# Reading a nanobody interface with a bacterial metal-binding protein

The starting design is a 124-residue nanobody set against a metal-binding protein from Pseudomonadota. Every structure and binding outcome described here comes from computational prediction, not measurement.

Target sequence: MKRRDFLITASSAAVLALPVRAAVAKMQVLKSPTCGCCSAWVAHIEDAGLVVETQDVSQEVLWAAKDKAGITPELSSCHTGFIDGYVIEGHVPAADIQRLLTERPDAIGLTVPGMPIGSPGMEMDNRRDAFDTLLVLRDGSIVVFSSHT

Starting design: QVQLQESGGGLVQAGGSLRLSCAASEHISSDSASGWFRQAPGKEREFVAAIFGSDGRTYYADSVKGRFTISRDNAKRTQYLQMSSLKPEDTAVYYCAATKGKSKYFVERSLDYWGQGTQVTVSS

Folding the sequences together gives this model.
Amino acid sequence: MKRRDFLITASSAAVLALPVRAAVAKMQVLKSPTCGCCSAWVAHIEDAGLVVETQDVSQEVLWAAKDKAGITPELSSCHTGFIDGYVIEGHVPAADIQRLLTERPDAIGLTVPGMPIGSPGMEMDNRRDAFDTLLVLRDGSIVVFSSHT
Amino acid sequence: QVQLQESGGGLVQAGGSLRLSCAASEHISSDSASGWFRQAPGKEREFVAAIFGSDGRTYYADSVKGRFTISRDNAKRTQYLQMSSLKPEDTAVYYCAATKGKSKYFVERSLDYWGQGTQVTVSS
Repeated sequence: MKRRDFLITASSAAVLALPVRAAVAKMQVLKSPTCGCCSAWVAHIEDAGLVVETQDVSQEVLWAAKDKAGITPELSSCHTGFIDGYVIEGHVPAADIQRLLTERPDAIGLTVPGMPIGSPGMEMDNRRDAFDTLLVLRDGSIVVFSSHT
Repeated sequence: QVQLQESGGGLVQAGGSLRLSCAASEHISSDSASGWFRQAPGKEREFVAAIFGSDGRTYYADSVKGRFTISRDNAKRTQYLQMSSLKPEDTAVYYCAATKGKSKYFVERSLDYWGQGTQVTVSS
């Protein structure tokens, strides 16, 4: 018996993701220590039942992570999340993340560029600007994933 | 000035098919991004399908994937949305739109030309 064949079987038997029940997806979030609105966004995501782990990184590390993930400056925001192989850039509503994880499009991920007033974690008293959650395709093309007014 | 005109809308029974056309009054770059949005009463306008550049790369909203096909005939200055297996949920006004030149963005802000819309009604 070849070692590679036995290890492949053992690796497949290590299908640790037995379909017992839906595993709660875990998001890793990189943020600057000076980004105050990220905490409110994280609370919004956690209230929707997603597990979030944050890491403060230098601005240089954050820019490098965005570049590696395929997030250009015009698509960027103050923090960058990663979940199930998708990039979640900025103040993306939890409902859009959940829809992404259900639909599983062949894409890089989602972005809400900048910090639009009224997006999750950017709630201001009685002010809300319209914004879109954008889907970033693997070829760099951009389409609307969800519109928020 | 370029004008887009949709046609082919109408009433159809669930499970039926329609083909929407979107004709441009003048030449639009073959590298343009073009496609469709739809809006049901009381709902936000939503993305349906897009076709990008001269190589004709396509993308579809999940709700229409496998049922709708977007295509483009540059010689006729017309794009098409072939809709099949229609559902009552597909009932909406359908708008075609396009960018003036090459764009990787098919989002409301990037769209230079819009049609007036065509009604599609799917009866159950």

Residues are numbered sequentially along each chain, not by an antibody scheme. The nanobody sits on strands near the target's C-terminus. In its CDR3 loop, K104 and F106 form backbone hydrogen bonds with target I142, while Y105 and V107 add side-chain contacts. From CDR2, F52, R57 and Y59 cover the stretch from target L135 to V143. In the framework, F47 meets target V143, E44 hydrogen-bonds to target T149, and D62 lies near the like-charged target E103. All changes are made in the binder.

## Trial 1: Y59L and Y105W

Q: Binder Y59 rests on target L135, L137 and V143, and Y105 on target L75 and I142. How does the Y59L, Y105W variant bind compared with the starting design?

A: It is predicted to bind far more weakly, with no reliable placement on the target, and is dropped. Leucine shortens one side chain and tryptophan enlarges the other, so either could spoil the fit.

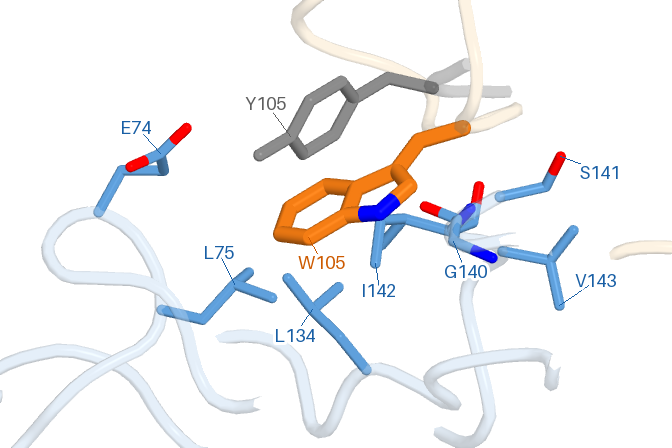
Y105W overlaid on the earlier pose near target L75 and I142, with the old side chain gray, the new one orange and target residues blue. Each close-up shows one of several predicted models, with close polar atoms joined by dashes; only those that persist from model to model count as bonds in the text.

## Trial 2: Y59L and V107L

Q: Binder Y59 covers target L135, L137 and V143, while V107 lies against target I142, V143 and V144. Is this binder improved by Y59L with V107L?

A: It appears not; predicted binding worsens greatly, and no convincing pose emerges. Both positions stay hydrophobic, so shape may matter too. Y59L is common to both trials so far, but neither isolates it.

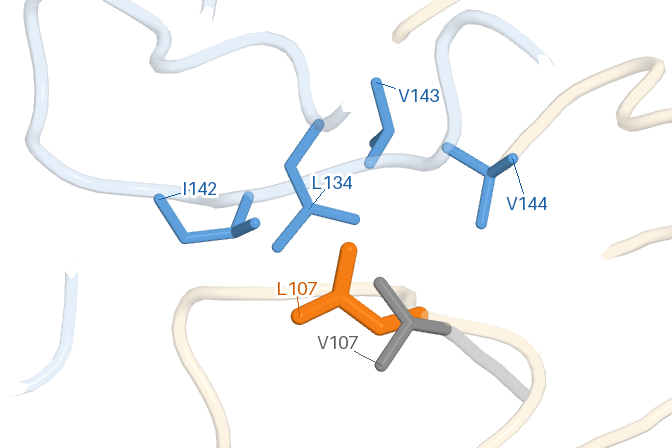
V107L overlaid on the earlier pose, beside target L134 and I142 to V144.

## Trial 3: Y59N and F106Y

Q: Binder Y59 touches target L135, L137 and V143, and F106 hydrogen-bonds through its backbone to target I142. Do Y59N and F106Y cost us anything in binding?

A: Yes, much of the predicted binding is lost, along with any dependable pose. Small, polar asparagine seems a poor cover for a hydrophobic patch, though the hydroxyl added at 106 could also contribute.

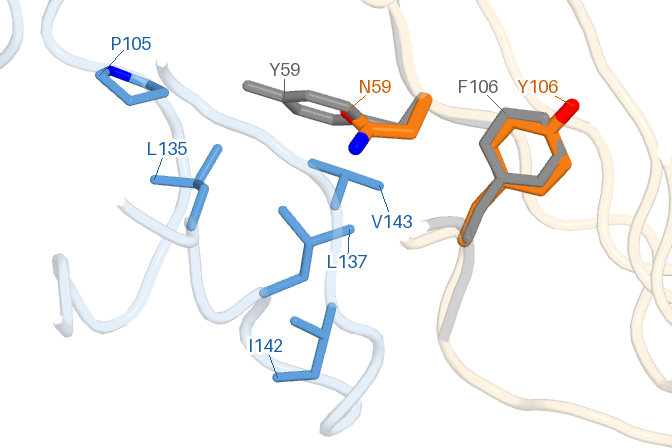
Y59N and F106Y overlaid on the earlier pose, near target L135, L137, I142 and V143.

## Trial 4: F106V and V107Q

Q: Binder F106 pairs its backbone with target I142, and V107 contacts target I142 to V144. Is binding impaired by F106V with V107Q?

A: Yes, it is predicted to be severely impaired, and the binder's position becomes uncertain. Glutamine would bring a polar amide among nonpolar side chains, but the ring at 106 disappears too, so the causes cannot be separated.

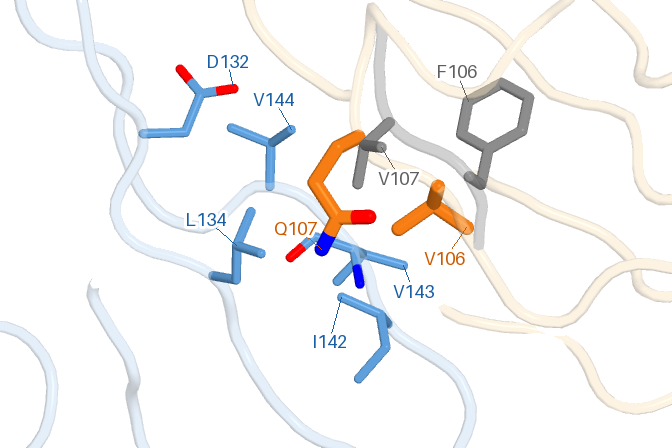
V107Q and F106V overlaid on the earlier pose, near target L134 and I142 to V144.

## Trial 5: Y105R

Q: Binder Y105 leans on target L75, in a helix, and I142, in a strand. How does the Y105R variant bind compared with the best design so far, still the starting one?

A: It is expected to bind far more weakly, with no trustworthy pose. Although target E74 offers a negative charge nearby, flexible arginine probably cannot replace a flat ring against these hydrophobic residues.

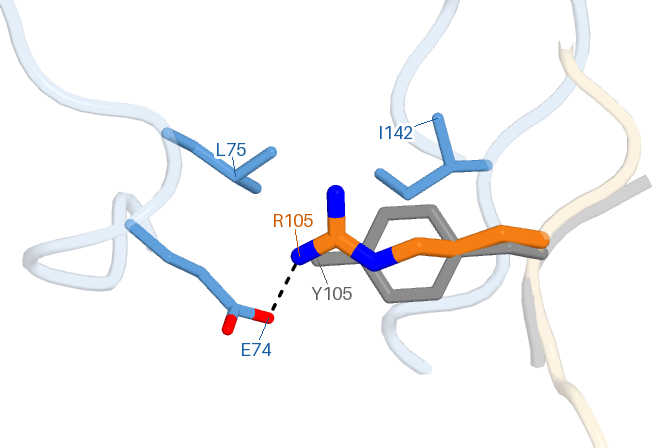
Y105R beside target E74, L75 and I142.

## Trial 6: F52W and V107I

Q: Binder F52 lies over target S141 and V143, and V107 over target I142 to V144. Is this binder improved by F52W with V107I?

A: It appears so; predicted binding improves, and both changes are carried forward. W52 keeps the same partners with a broader ring, while I107 keeps valine's partners and also reaches target L134. Binder E44 gains a hydrogen bond to the backbone of target T149. Fuller hydrophobic packing is a plausible reason, though this trial cannot divide the credit.

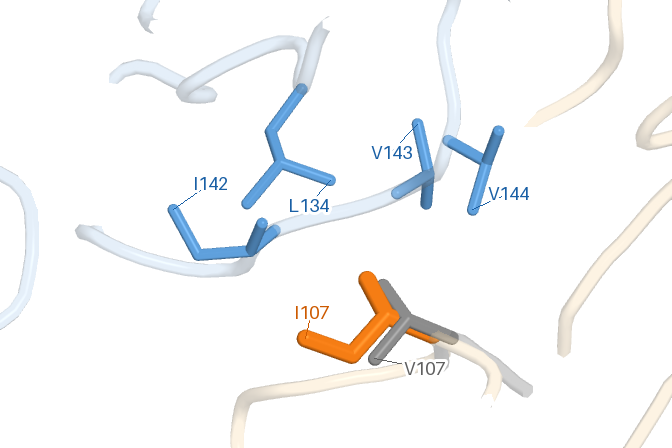
V107I beside target L134, I142, V143 and V144.

## Trial 7: F106S

Q: Binder F106, in CDR3, makes a backbone hydrogen bond with target I142. Does F106S cost us anything in binding?

A: Yes, the predicted loss is large, and the complex has no reliable arrangement. The contacts do not explain this, since serine could make the same backbone bond. The ring may help hold CDR3 in shape.

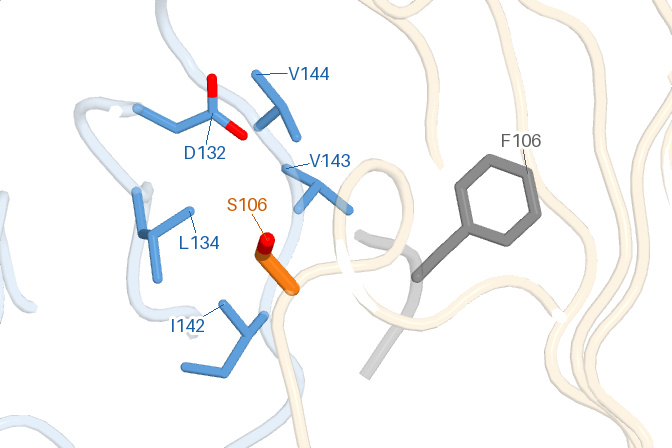
F106S overlaid on the earlier pose, near target L134 and I142 to V144.

## Trial 8: R109T

Q: Binder R109, also in CDR3, only grazes target E74. Is binding impaired by R109T?

A: Yes, the prediction shows heavy impairment and no credible pose. So slight a contact hardly accounts for that. Arginine may provide a longer-range attraction to the glutamate, or it may support the binder's own loop.

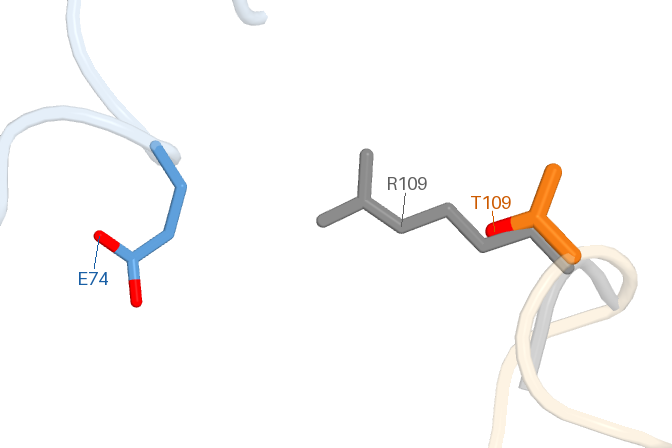
R109T near target E74.

## Trial 9: Y59T

Q: Binder Y59, in CDR2, spans target L135, L137 and V143. How does the Y59T variant bind compared with the best design so far?

A: It is predicted to bind far more weakly and finds no dependable placement. Here the change at 59 stands alone. Threonine is probably too short to span the patch, a reading that also fits the earlier leucine and asparagine variants.

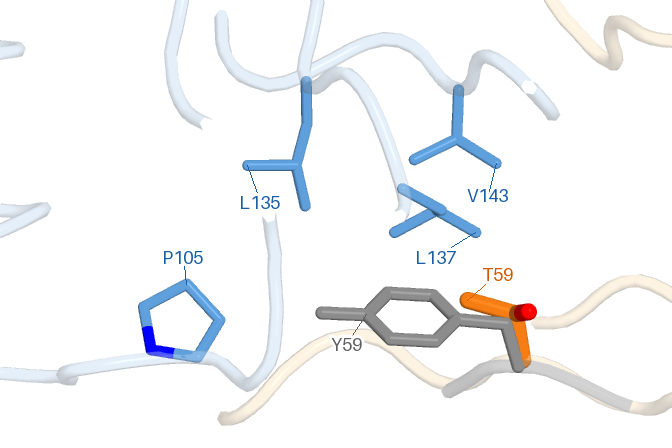
Y59T overlaid on the earlier pose, near target L135, L137 and V143.

## Trial 10: Y105E and F106D

Q: In the best design so far, binder Y105 hydrogen-bonds to target E74 and touches L75 and I142, while F106 keeps its backbone bond to I142. Is this binder improved by Y105E with F106D?

A: It appears not; computed binding worsens sharply, leaving the pose in doubt. Both rings give way to acids beside a hydrophobic surface, and E105 might also repel target E74. Either change could be enough.

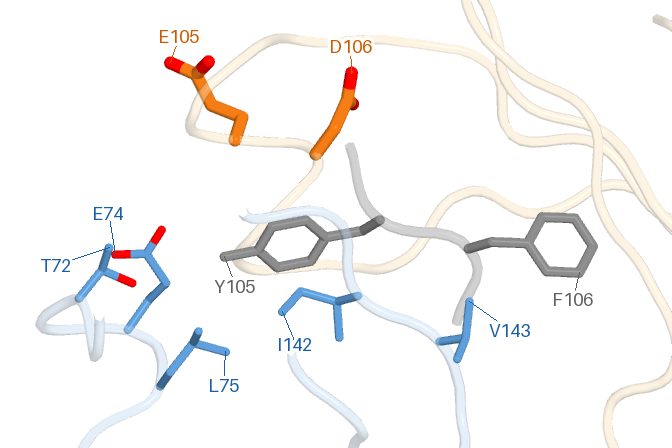
Y105E and F106D overlaid on the earlier pose, near target E74, L75 and I142.

## Trial 11: R57Q and F106W

Q: Binder R57 lies against target D139, forming a salt bridge with it and a hydrogen bond to S141. F106 bonds to the backbone of target I142. Do R57Q and F106W cost us anything in binding?

A: Yes, predicted binding falls steeply, with no convincing pose. Glutamine cannot form the salt bridge, and tryptophan may crowd the loop. Since every variant altering F106 has fared badly, this says little about R57 alone.

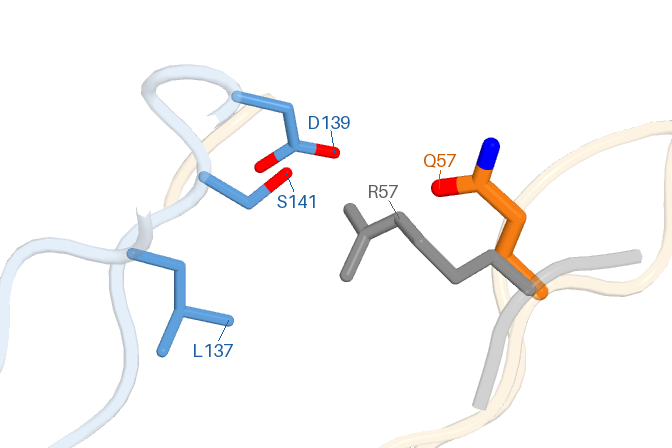
R57Q overlaid on the earlier pose, beside target L137, D139 and S141.

## Trial 12: I107W

Q: Binder I107 nestles against target L134, I142, V143 and V144. Is binding impaired by I107W?

A: Yes, it is expected to be greatly impaired, and the binder cannot be placed with confidence. The site seems to suit a compact hydrophobic side chain. A bulky indole could push apart the neighboring backbones that bond CDR3 to the target.

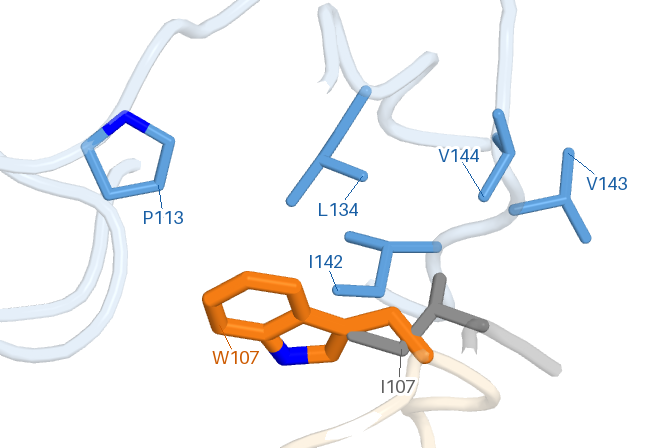
I107W beside target P113, L134 and I142 to V144.

## Trial 13: E108S

Q: Binder E108, in CDR3, sits close to the similarly charged target D132. How does the E108S variant bind compared with the best design so far?

A: It is predicted to bind more tightly and becomes the best design so far. S108 hydrogen-bonds to target D132, so a likely repulsion gives way to a favorable polar contact. The gain comes even though binder Y105 loses touch with target L75.

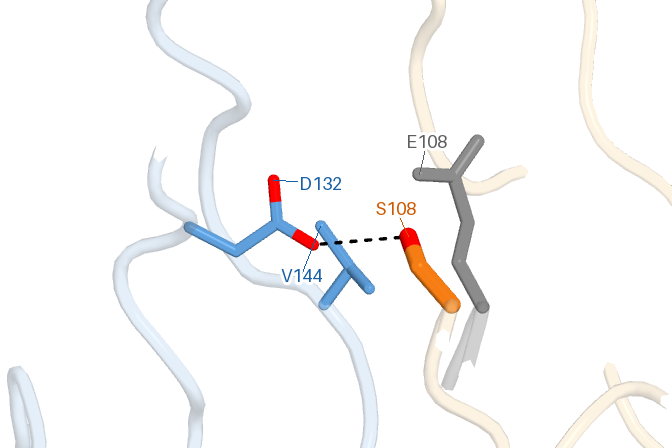
E108S beside target D132 and V144.

## Trial 14: R57H

Q: Binder R57, in CDR2, forms a salt bridge with target loop residue D139 and a hydrogen bond to S141. Is this binder improved by R57H?

A: It appears not; predicted binding is about the same, and R57 stays. H57 gives up the salt bridge but hydrogen-bonds to both D139 and S141. Suitable hydrogen bonds may therefore serve about as well as a full charge here.

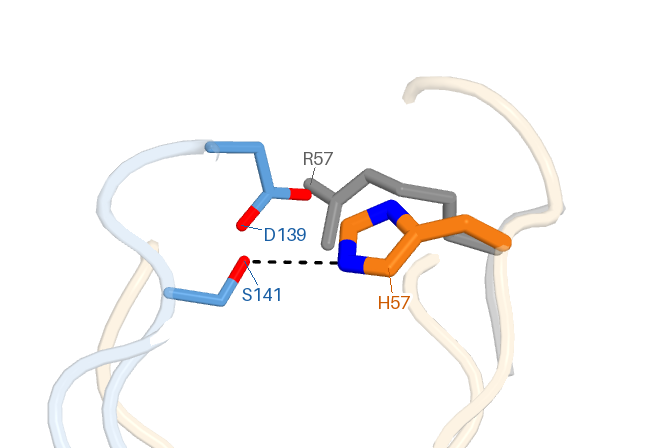
R57H beside target D139 and S141.

## Trial 15: W52F

Q: Binder W52 covers target S141 and V143. Does W52F, a return to the starting residue, cost us anything in binding?

A: Yes, some predicted binding is lost, so W52 stays. F52 touches the same target residues, but binder R57 loses its hydrogen bond to S141. The larger ring may fill the space better and steady R57. This isolates a benefit of tryptophan in the current design, while that of I107 remains untested alone.

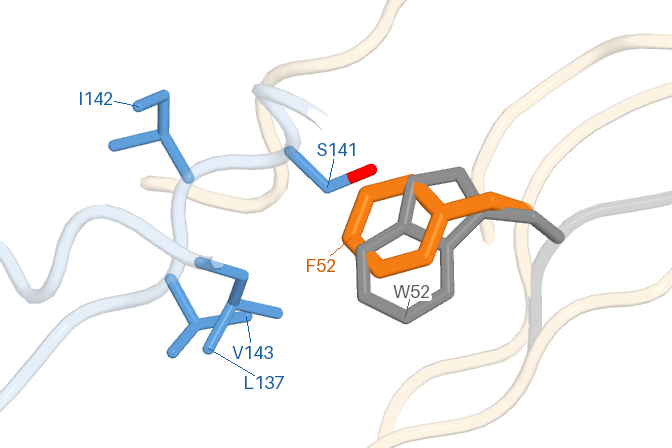
W52F beside target L137, S141, I142 and V143.

## Trial 16: Y105D

Q: Binder Y105 now hydrogen-bonds to target E74 and rests on I142. Is binding impaired by Y105D?

A: Yes, it is predicted to be badly impaired, with no reliable pose. Aspartate removes the ring and puts a negative charge near E74. Because positively charged arginine also fared badly, losing tyrosine's particular fit is a likelier common cause than charge.

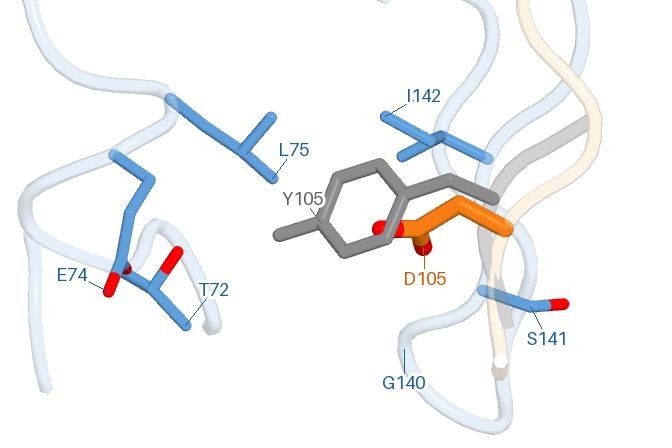
Y105D overlaid on the earlier pose, near target E74, L75 and I142.

## The final design and what the target wants

The best design overall is that of trial 13, carrying F52W, V107I and E108S. It is predicted to bind far better than the start, with a confidently modelled interface.

Final design: QVQLQESGGGLVQAGGSLRLSCAASEHISSDSASGWFRQAPGKEREFVAAIWGSDGRTYYADSVKGRFTISRDNAKRTQYLQMSSLKPEDTAVYYCAATKGKSKYFISRSLDYWGQGTQVTVSS

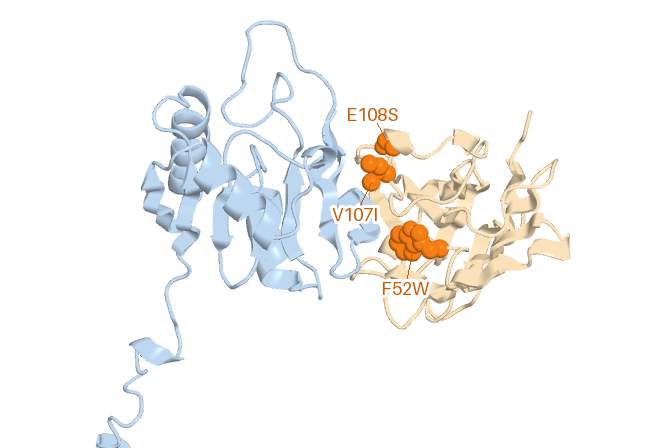
The final complex, with the target pale blue, the binder pale orange and side chains that differ from the start as orange spheres.

The predictions favor a binder that pairs its CDR3 backbone with target I142, through K104 and F106, and covers the surrounding hydrophobic surface. That means tryptophan at 52 over target S141 and V143, tyrosine at 59 across L135, L137 and V143, and a compact branched residue such as isoleucine at 107. Framework F37 and F47 also contact this strand, and E44 meets the target's tail, but none of these was varied.

Around the edges, the predictions favor partners for the target's acids: serine at 108 for D132, arginine or histidine at 57 for D139, and tyrosine at 105 for E74. They also favor keeping F106 and R109, although their contacts do not show why. They argue against shrinking the rings at 52, 59 or 106, putting charge at 105, crowding 107 with a large aromatic, or setting an acid opposite target D132.